# Reshaping a minibinder along a strand of dynein light chain

A phenylalanine, flanked by an aspartate and a glycine, sits in the strand where this binder meets its target, dynein light chain from Ascaridoidea roundworms. The binder, a 91-residue miniprotein, lays its first strand alongside, backbone to backbone, while its second strand and second helix touch the surrounding surface.

The target sequence: MEQKLRVSLTVSKMTSDMEQDAIACAKIAAVKYQSKSDIAAYVREQFDKRYMPRWHCIVADDFGYSVVPDPMNYICFELGSYGVLLFKSG

The starting binder: PPKPEDVRSVIAIDKDEKGNVTVYFLWIYKDGREPGIIPVDVKNAKEKLKELGKEVSKEVLEIYLKLLKEHVEKYPQLKEIIEELEKVIAS

Predicted structure:
């Protein structure tokens, strides 16, 4: 039985296409993998392939962050019970 | 060391299946250089928070302290990490 994962966007500094890629990659990873680290690795690897390196991805239960003035290539969203942070350096 | 205007200061909080809490202290540079990250749990807090204090400004440490305090009701283990961070800020 397929389980529906809820997505809630917290912050996005990406194009609409990149947003949809990030969410889609995370959904695919969540089906394939059990661990947060494997989910994060998959999403990071897909973004390194599809866009210019270097990407970083963290999957965790909760996040706290300061007010965000204008970081590029950054998205934070909730997927089910997890938070996903994906951003580019360089 | 970066000041609050140089970075986005983020904490990520994760609890394993045994209930052990890890905090990831993250600083993401606005100019796109490589981010910093230091994982901290109760067992390594003294050592790792001293390390963190060498990597970021005192003002950034104070932001992390505020963020930790906002989550301590959900994650009581953060109290010990908060206490150790306060010692680093005071030193």
């Amino acid at each position: 039985m397929e389980q529906k994962l809820r997505v809630s966007l917290t912050v996005s500094k990406m194009t609409s296409d990149m947003e949809q890629d990030a969410i889609a990659c995370a959904k695919i990873a969540a089906v394939k993998y059990q661990s947060k680290s494997d989910i994060a690795a998959y999403v990071r690897e897909q973004f390194d392939k599809r866009y210019m390196p270097r990407w970083h991805c963290i999957v965790a239960d909760d996040f706290g962050y300061s007010v965000v003035p204008d970081p590029m290539n950054y998205i934070c969203f909730e997927l089910g019970s997890y938070g996903v942070l994906l951003f580019k350096s360089g | 060391p970066p000041k609050p205007e140089d970075v986005r200061s983020v904490i990520a909080i994760d609890k394993d299946e045994k209930g052990n809490v890890t905090v990831y202290f993250l600083w993401i540079y606005k100019d796109g250089r490589e981010p910093g990250i230091i994982p901290v749990d109760v067992k390594n807090a003294k050592e790792k928070l001293k390390e963190l204090g060498k990597e970021v400004s005192k003002e950034v440490l104070e932001i992390y302290l505020k963020l930790l305090k906002e989550h301590v009701e959900k994650y009581p283990q953060l109290k010990e990490i908060i206490e150790e961070l306060e010692k680093v800020i005071a030193s």

All structures and binding effects here are computed, and none has been measured. Each round mutates the best binder so far, called the reference, and is compared with it.

## 1. What does K30D do in a loop?

The binder's K30 only grazes the target's P69. Reversing its charge makes no real difference to predicted binding, and the reference stays. D30 brushes the target's D70 and P71, probably too lightly for its charge to matter.

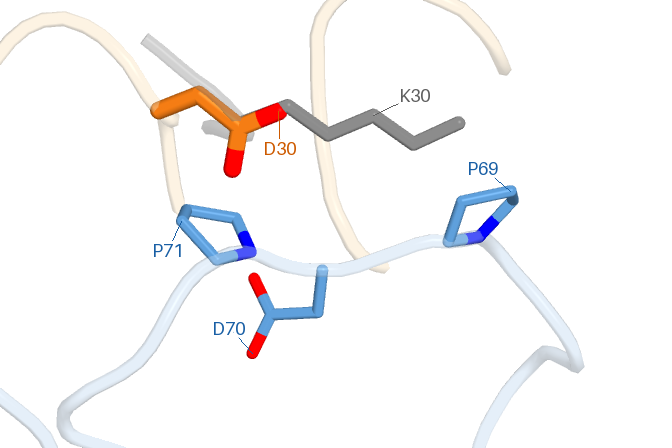
K30D near the target's P69, D70 and P71, with the old side chain gray, the new one orange and target residues blue. These views use one predicted model apiece and draw its polar contacts as dashes; the text follows the consensus of the predictions, so the two can differ.

## 2. How does R8A affect the first strand?

The binder's R8 lies against the target's V68, P71 and Y74 and hydrogen bonds to Y74. The calculation favors the mutation, so R8A enters the reference. A8 gives up the hydrogen bond and rests on the target's P69. A small nonpolar group may suit this largely hydrophobic corner better than a long, charged one.

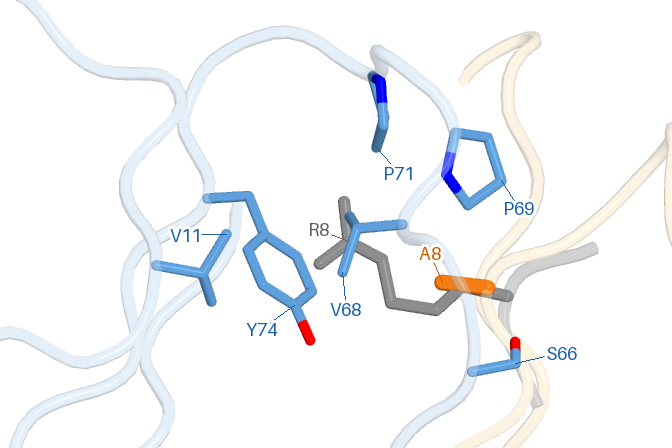
R8A with the target's V68, P69, P71 and Y74.

## 3. Does branching matter in I13L?

The binder's I13 makes backbone hydrogen bonds with the target's D61 and D62. Leucine is predicted to be harmless but no improvement, and is not kept. L13 preserves those bonds, which use no side-chain atoms, and adds a contact with D62 to no evident benefit.

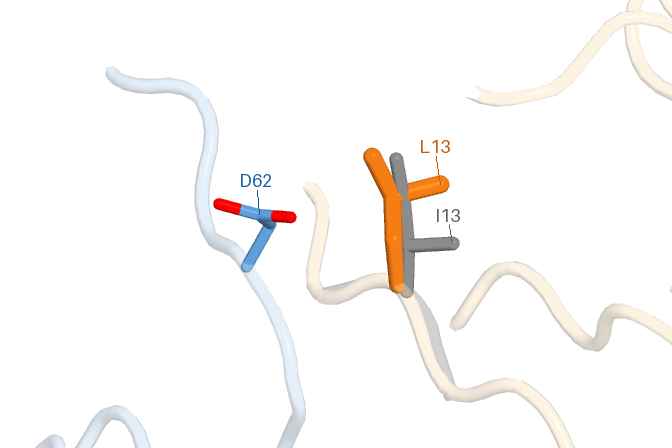
I13L beside the target's D62.

## 4. And the same swap, I63L, in the second helix?

The binder's I63 just reaches the target's S66. The predicted effect is neutral, leaving the reference as it is. L63 touches S66 just as lightly, although the binder's A8 picks up the target's V68. These similar side chains seem interchangeable here.

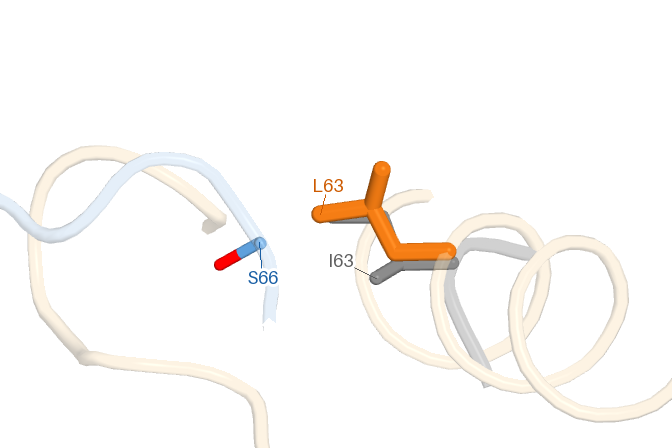
I63L beside the target's S66.

## 5. What happens with Y24R on the second strand?

The binder's Y24 has no lasting contact with the target. Arginine is expected to help, and Y24R is carried forward. R24 hydrogen bonds to the backbone of the target's V59. Elsewhere, the binder's V10 gains contact with the target's F63, while its D14 stops packing against the target's K36. The likely benefit is a long, flexible donor reaching a backbone carbonyl that tyrosine did not use.

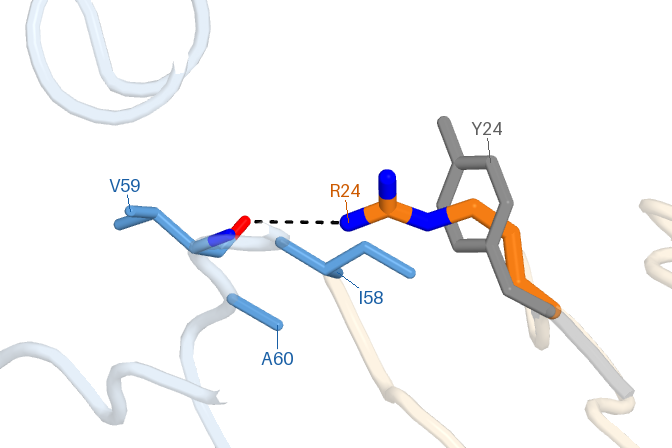
Y24R with the target's I58, V59 and A60.

## 6. What comes of pairing I28Q/E34R?

The binder's I28 touches the target's M72, Y74 and F87, while its E34 forms a salt bridge with the target's R54 and a hydrogen bond with S89. By the model, the pair leaves binding about as likely as before, and neither mutation is kept.

Q28 retains only F87, R34 puts a positive charge near R54, and the binder's V10 loses the target's F63. These changes look unfavorable, so the contacts do not explain the result.

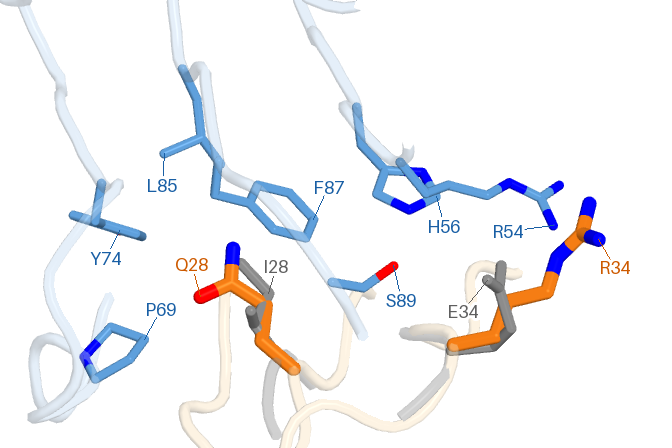
I28Q/E34R with the target's R54, H56, Y74, F87 and S89.

## 7. How much does K30A change?

In the current reference, the binder's K30 leans on the target's P69. The calculation is indifferent to shortening it, so lysine stays. A30 still touches P69, suggesting that the contact needs only the base of the side chain.

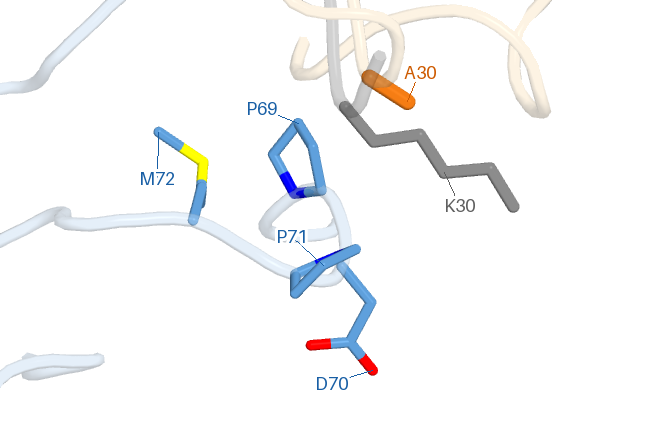
K30A beside the target's loop from P69 to M72.

## 8. What follows from removing a charge with D14T?

The binder's D14 forms a salt bridge with the target's K36, touches A60 and hydrogen bonds to the backbone of D61, whose like charge is close by. Predicted binding hardly moves, and D14 remains.

T14 only skims the target's K36, V59, A60 and D61, and the binder's V10 loses F63 on the target. Relief from the repulsion may offset the lost bonds.

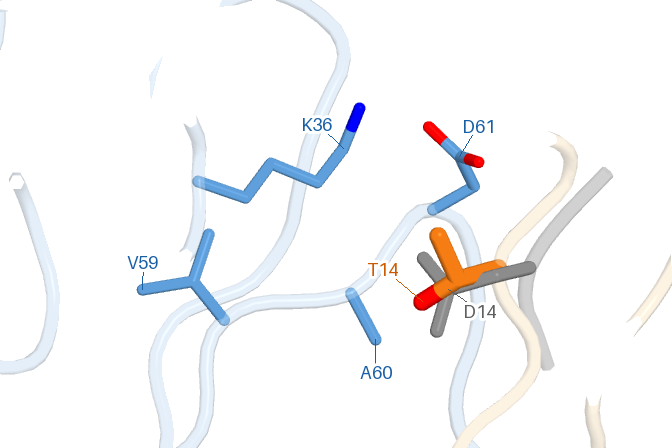
D14T with the target's K36, V59, A60 and D61.

## 9. How does a ring fare in A12F?

The binder's A12 sits against the target's F63. Phenylalanine is predicted to be harmful, so the reference keeps alanine. F12 reaches the target's I58, A60, F63 and L85, but the binder's V10 loses its contact with F63. The ring matches the hydrophobic surroundings, yet is probably too bulky to let the strand settle.

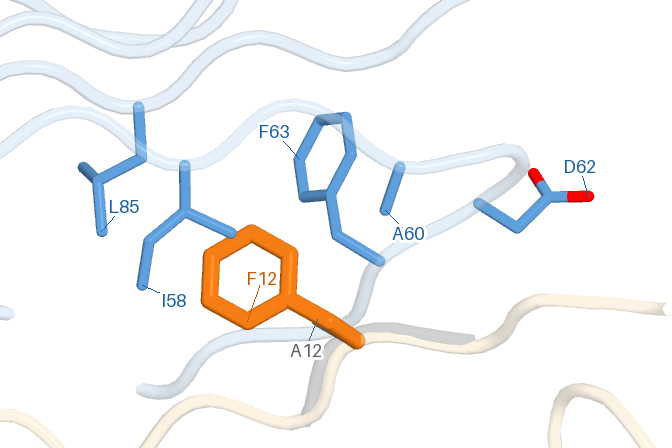
A12F with the target's I58, A60, F63 and L85.

## 10. Does polarity matter in I13T?

The binder's I13 pairs through its backbone with the target's D61 and D62. Threonine is expected neither to help nor to hurt, and is dropped. The pairing survives, and the binder's H71 gains contacts with the target's D62 and F63. As with leucine, the side chain appears secondary.

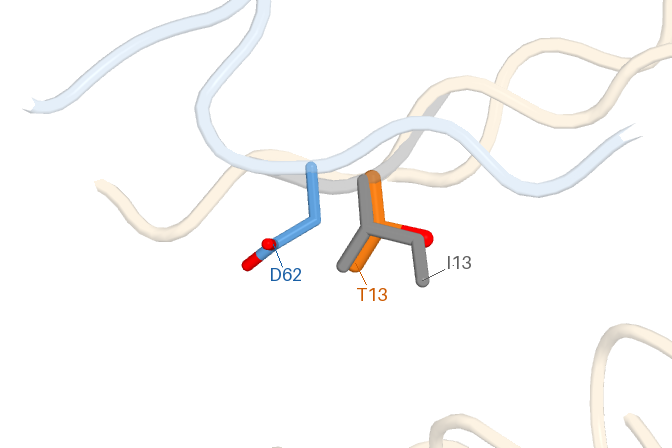
I13T beside the target's D62.

## 11. What about proline, in I13P?

This mutation alters the very backbone through which the binder's I13 bonds to the target's D61 and D62. The predicted effect is again negligible, and isoleucine stays.

P13 touches D62 and is still modelled with backbone bonds to both aspartates, while the binder's V10 loses the target's F63. Proline has no amide hydrogen to donate, so this apparent tolerance deserves caution.

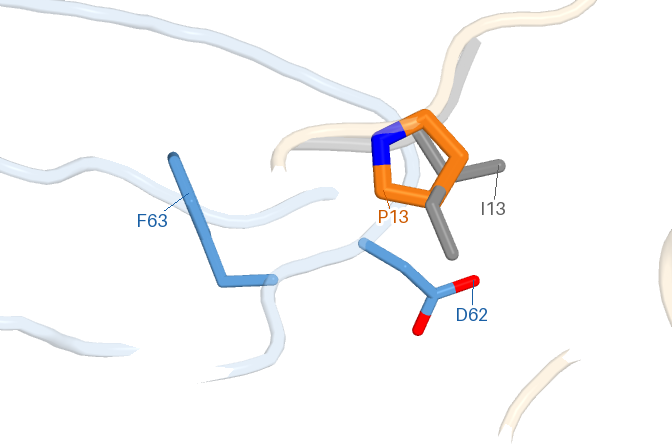
I13P with the target's D62 and F63.

## 12. What do K15V/L67N do together?

The binder's K15 hydrogen bonds through its backbone to the target's D61, and its L67, in the second helix, covers the target's G64 and Y65. The predicted effect is positive, and both mutations join the reference.

V15 keeps the backbone bond. N67 keeps both contacts and adds a hydrogen bond to the backbone of Y65. The binder's I63 also settles against the target's S66, while its E34 loses the bond to S89. Asparagine's amide plausibly satisfies an exposed backbone group, but neither mutation is tested alone, so the credit belongs to the pair.

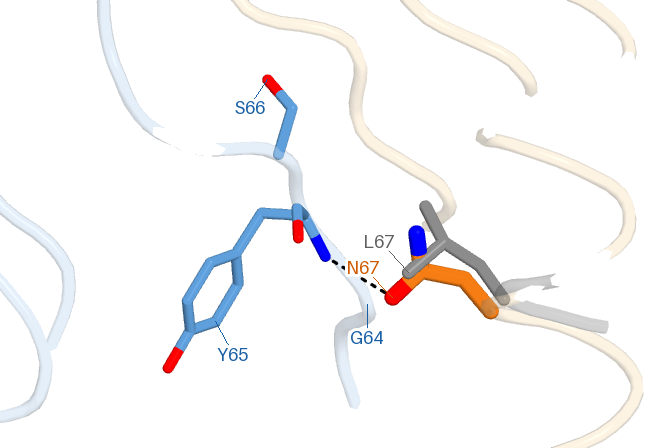
L67N with the target's G64, Y65 and S66.

## 13. How does a flexible side chain fare in A12K?

The binder's A12 still rests on the target's F63. Lysine is strongly disfavored by the calculation and is discarded.

The binder shifts on the target. K12 contacts the target's I58 and A60 and hydrogen bonds to the backbone of V59. The binder's A8 trades the target's M72 for F87, its V10 trades F63 for Y65, and its I28 gains H56, while its S9 loses a hydrogen bond to S66. Together with A12F, this suggests that space is tight, and a charge among hydrophobic residues probably adds to the cost.

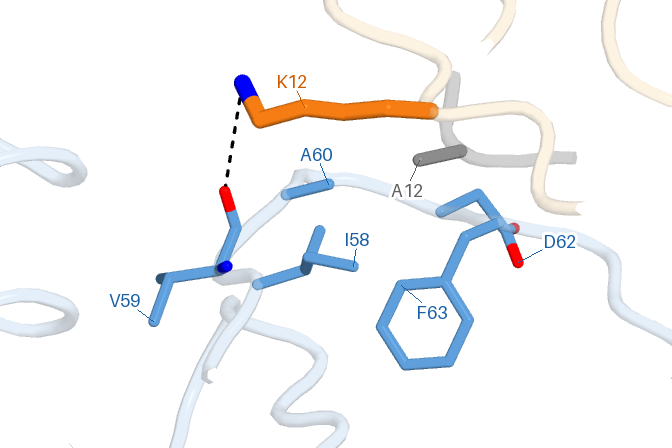
A12K with the target's I58, V59, A60 and F63.

## 14. What is the effect of P1M/I11V?

The binder's P1 makes no steady contact, while its I11 both touches the target's G64 and pairs with its backbone. The model sees little to choose between variant and reference, so neither mutation is adopted. M1 stays clear of the target, and V11 does what isoleucine did, as might be expected of another branched residue suited to strands.

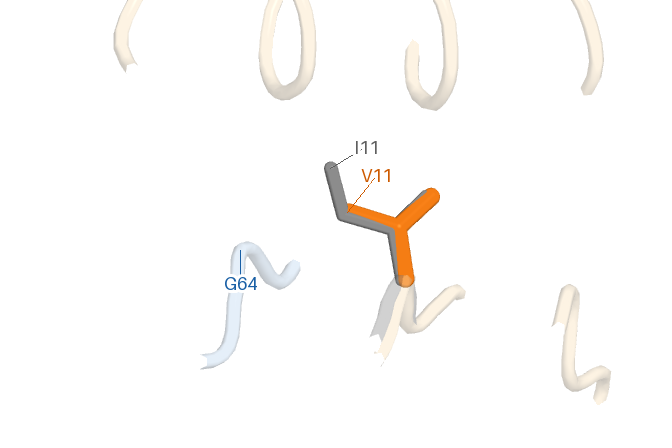
I11V beside the target's G64.

## 15. What happens when L26K/I63D adds two charges?

The binder's L26 lies against the target's I58, and its I63 against the target's S66. This variant is far less likely to bind, by the model, and is set aside.

It cannot be placed on the target with confidence, so its contacts are unknown. Lysine may be costly beside the hydrophobic I58, and aspartate may unsettle the binder's helix, but the two effects cannot be separated.

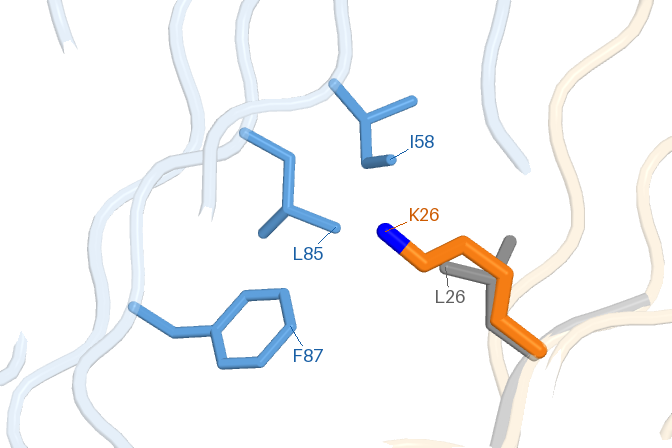
L26K, laid onto the earlier design's pose, with the target's I58, L85 and F87.

## 16. What does E34L do opposite an arginine?

The binder's E34 forms a salt bridge with the target's R54. Leucine leaves predicted binding essentially unchanged and is not retained. L34 lies against R54 instead, and the binder's A8 loses the target's M72. With the result for I28Q/E34R, this suggests that the salt bridge contributes little.

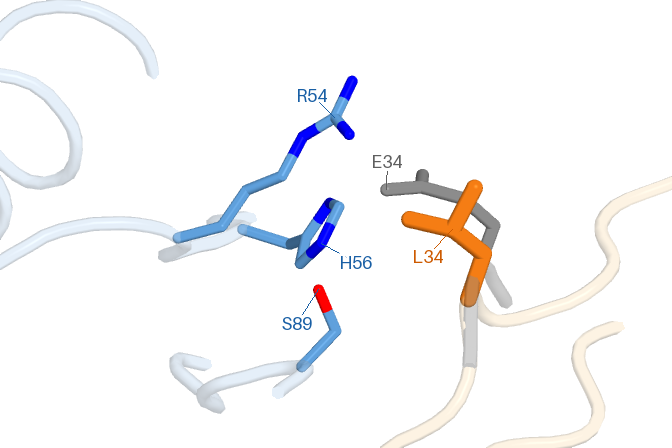
E34L with the target's R54, H56 and S89.

## What this target wants

The best design is the reference from round 12, carrying R8A/K15V/Y24R/L67N. Its interface is modelled with confidence, and it is predicted to bind far better than the starting binder.

Its sequence: PPKPEDVASVIAIDVDEKGNVTVRFLWIYKDGREPGIIPVDVKNAKEKLKELGKEVSKEVLEIYLKNLKEHVEKYPQLKEIIEELEKVIAS

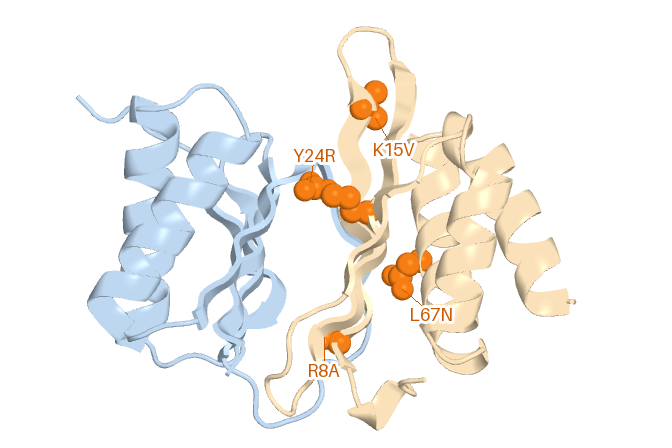
The final complex, with the target pale blue, the binder pale orange and side chains that differ from the start as orange spheres.

The predictions favor a binder built on strand pairing, with its residues 9, 11, 13 and 15 bonding along the target's D61 to S66. Side chains matter little at binder position 13. Between these residues, the binder's V10 and A12 meet the target's F63, and position 12 does best small. Alanine is also preferred to arginine at binder position 8, near the target's V68, M72 and Y74.

Around that strand, the calculation favors side chains that hydrogen bond to the target's backbone: the binder's R24 to V59, and its N67, tested only with V15, to Y65. The binder's L26, I28 and P35 supply nonpolar cover for the target's I58 and F87, though I28 tolerates glutamine alongside E34R. Its K74 and Y75 engage the target's D62 but are never varied.

The charges at binder positions 14, 30 and 34 appear dispensable, each taken separately. What the predictions warn against is bulk or charge at position 12, and charging the hydrophobic positions 26 and 63 together.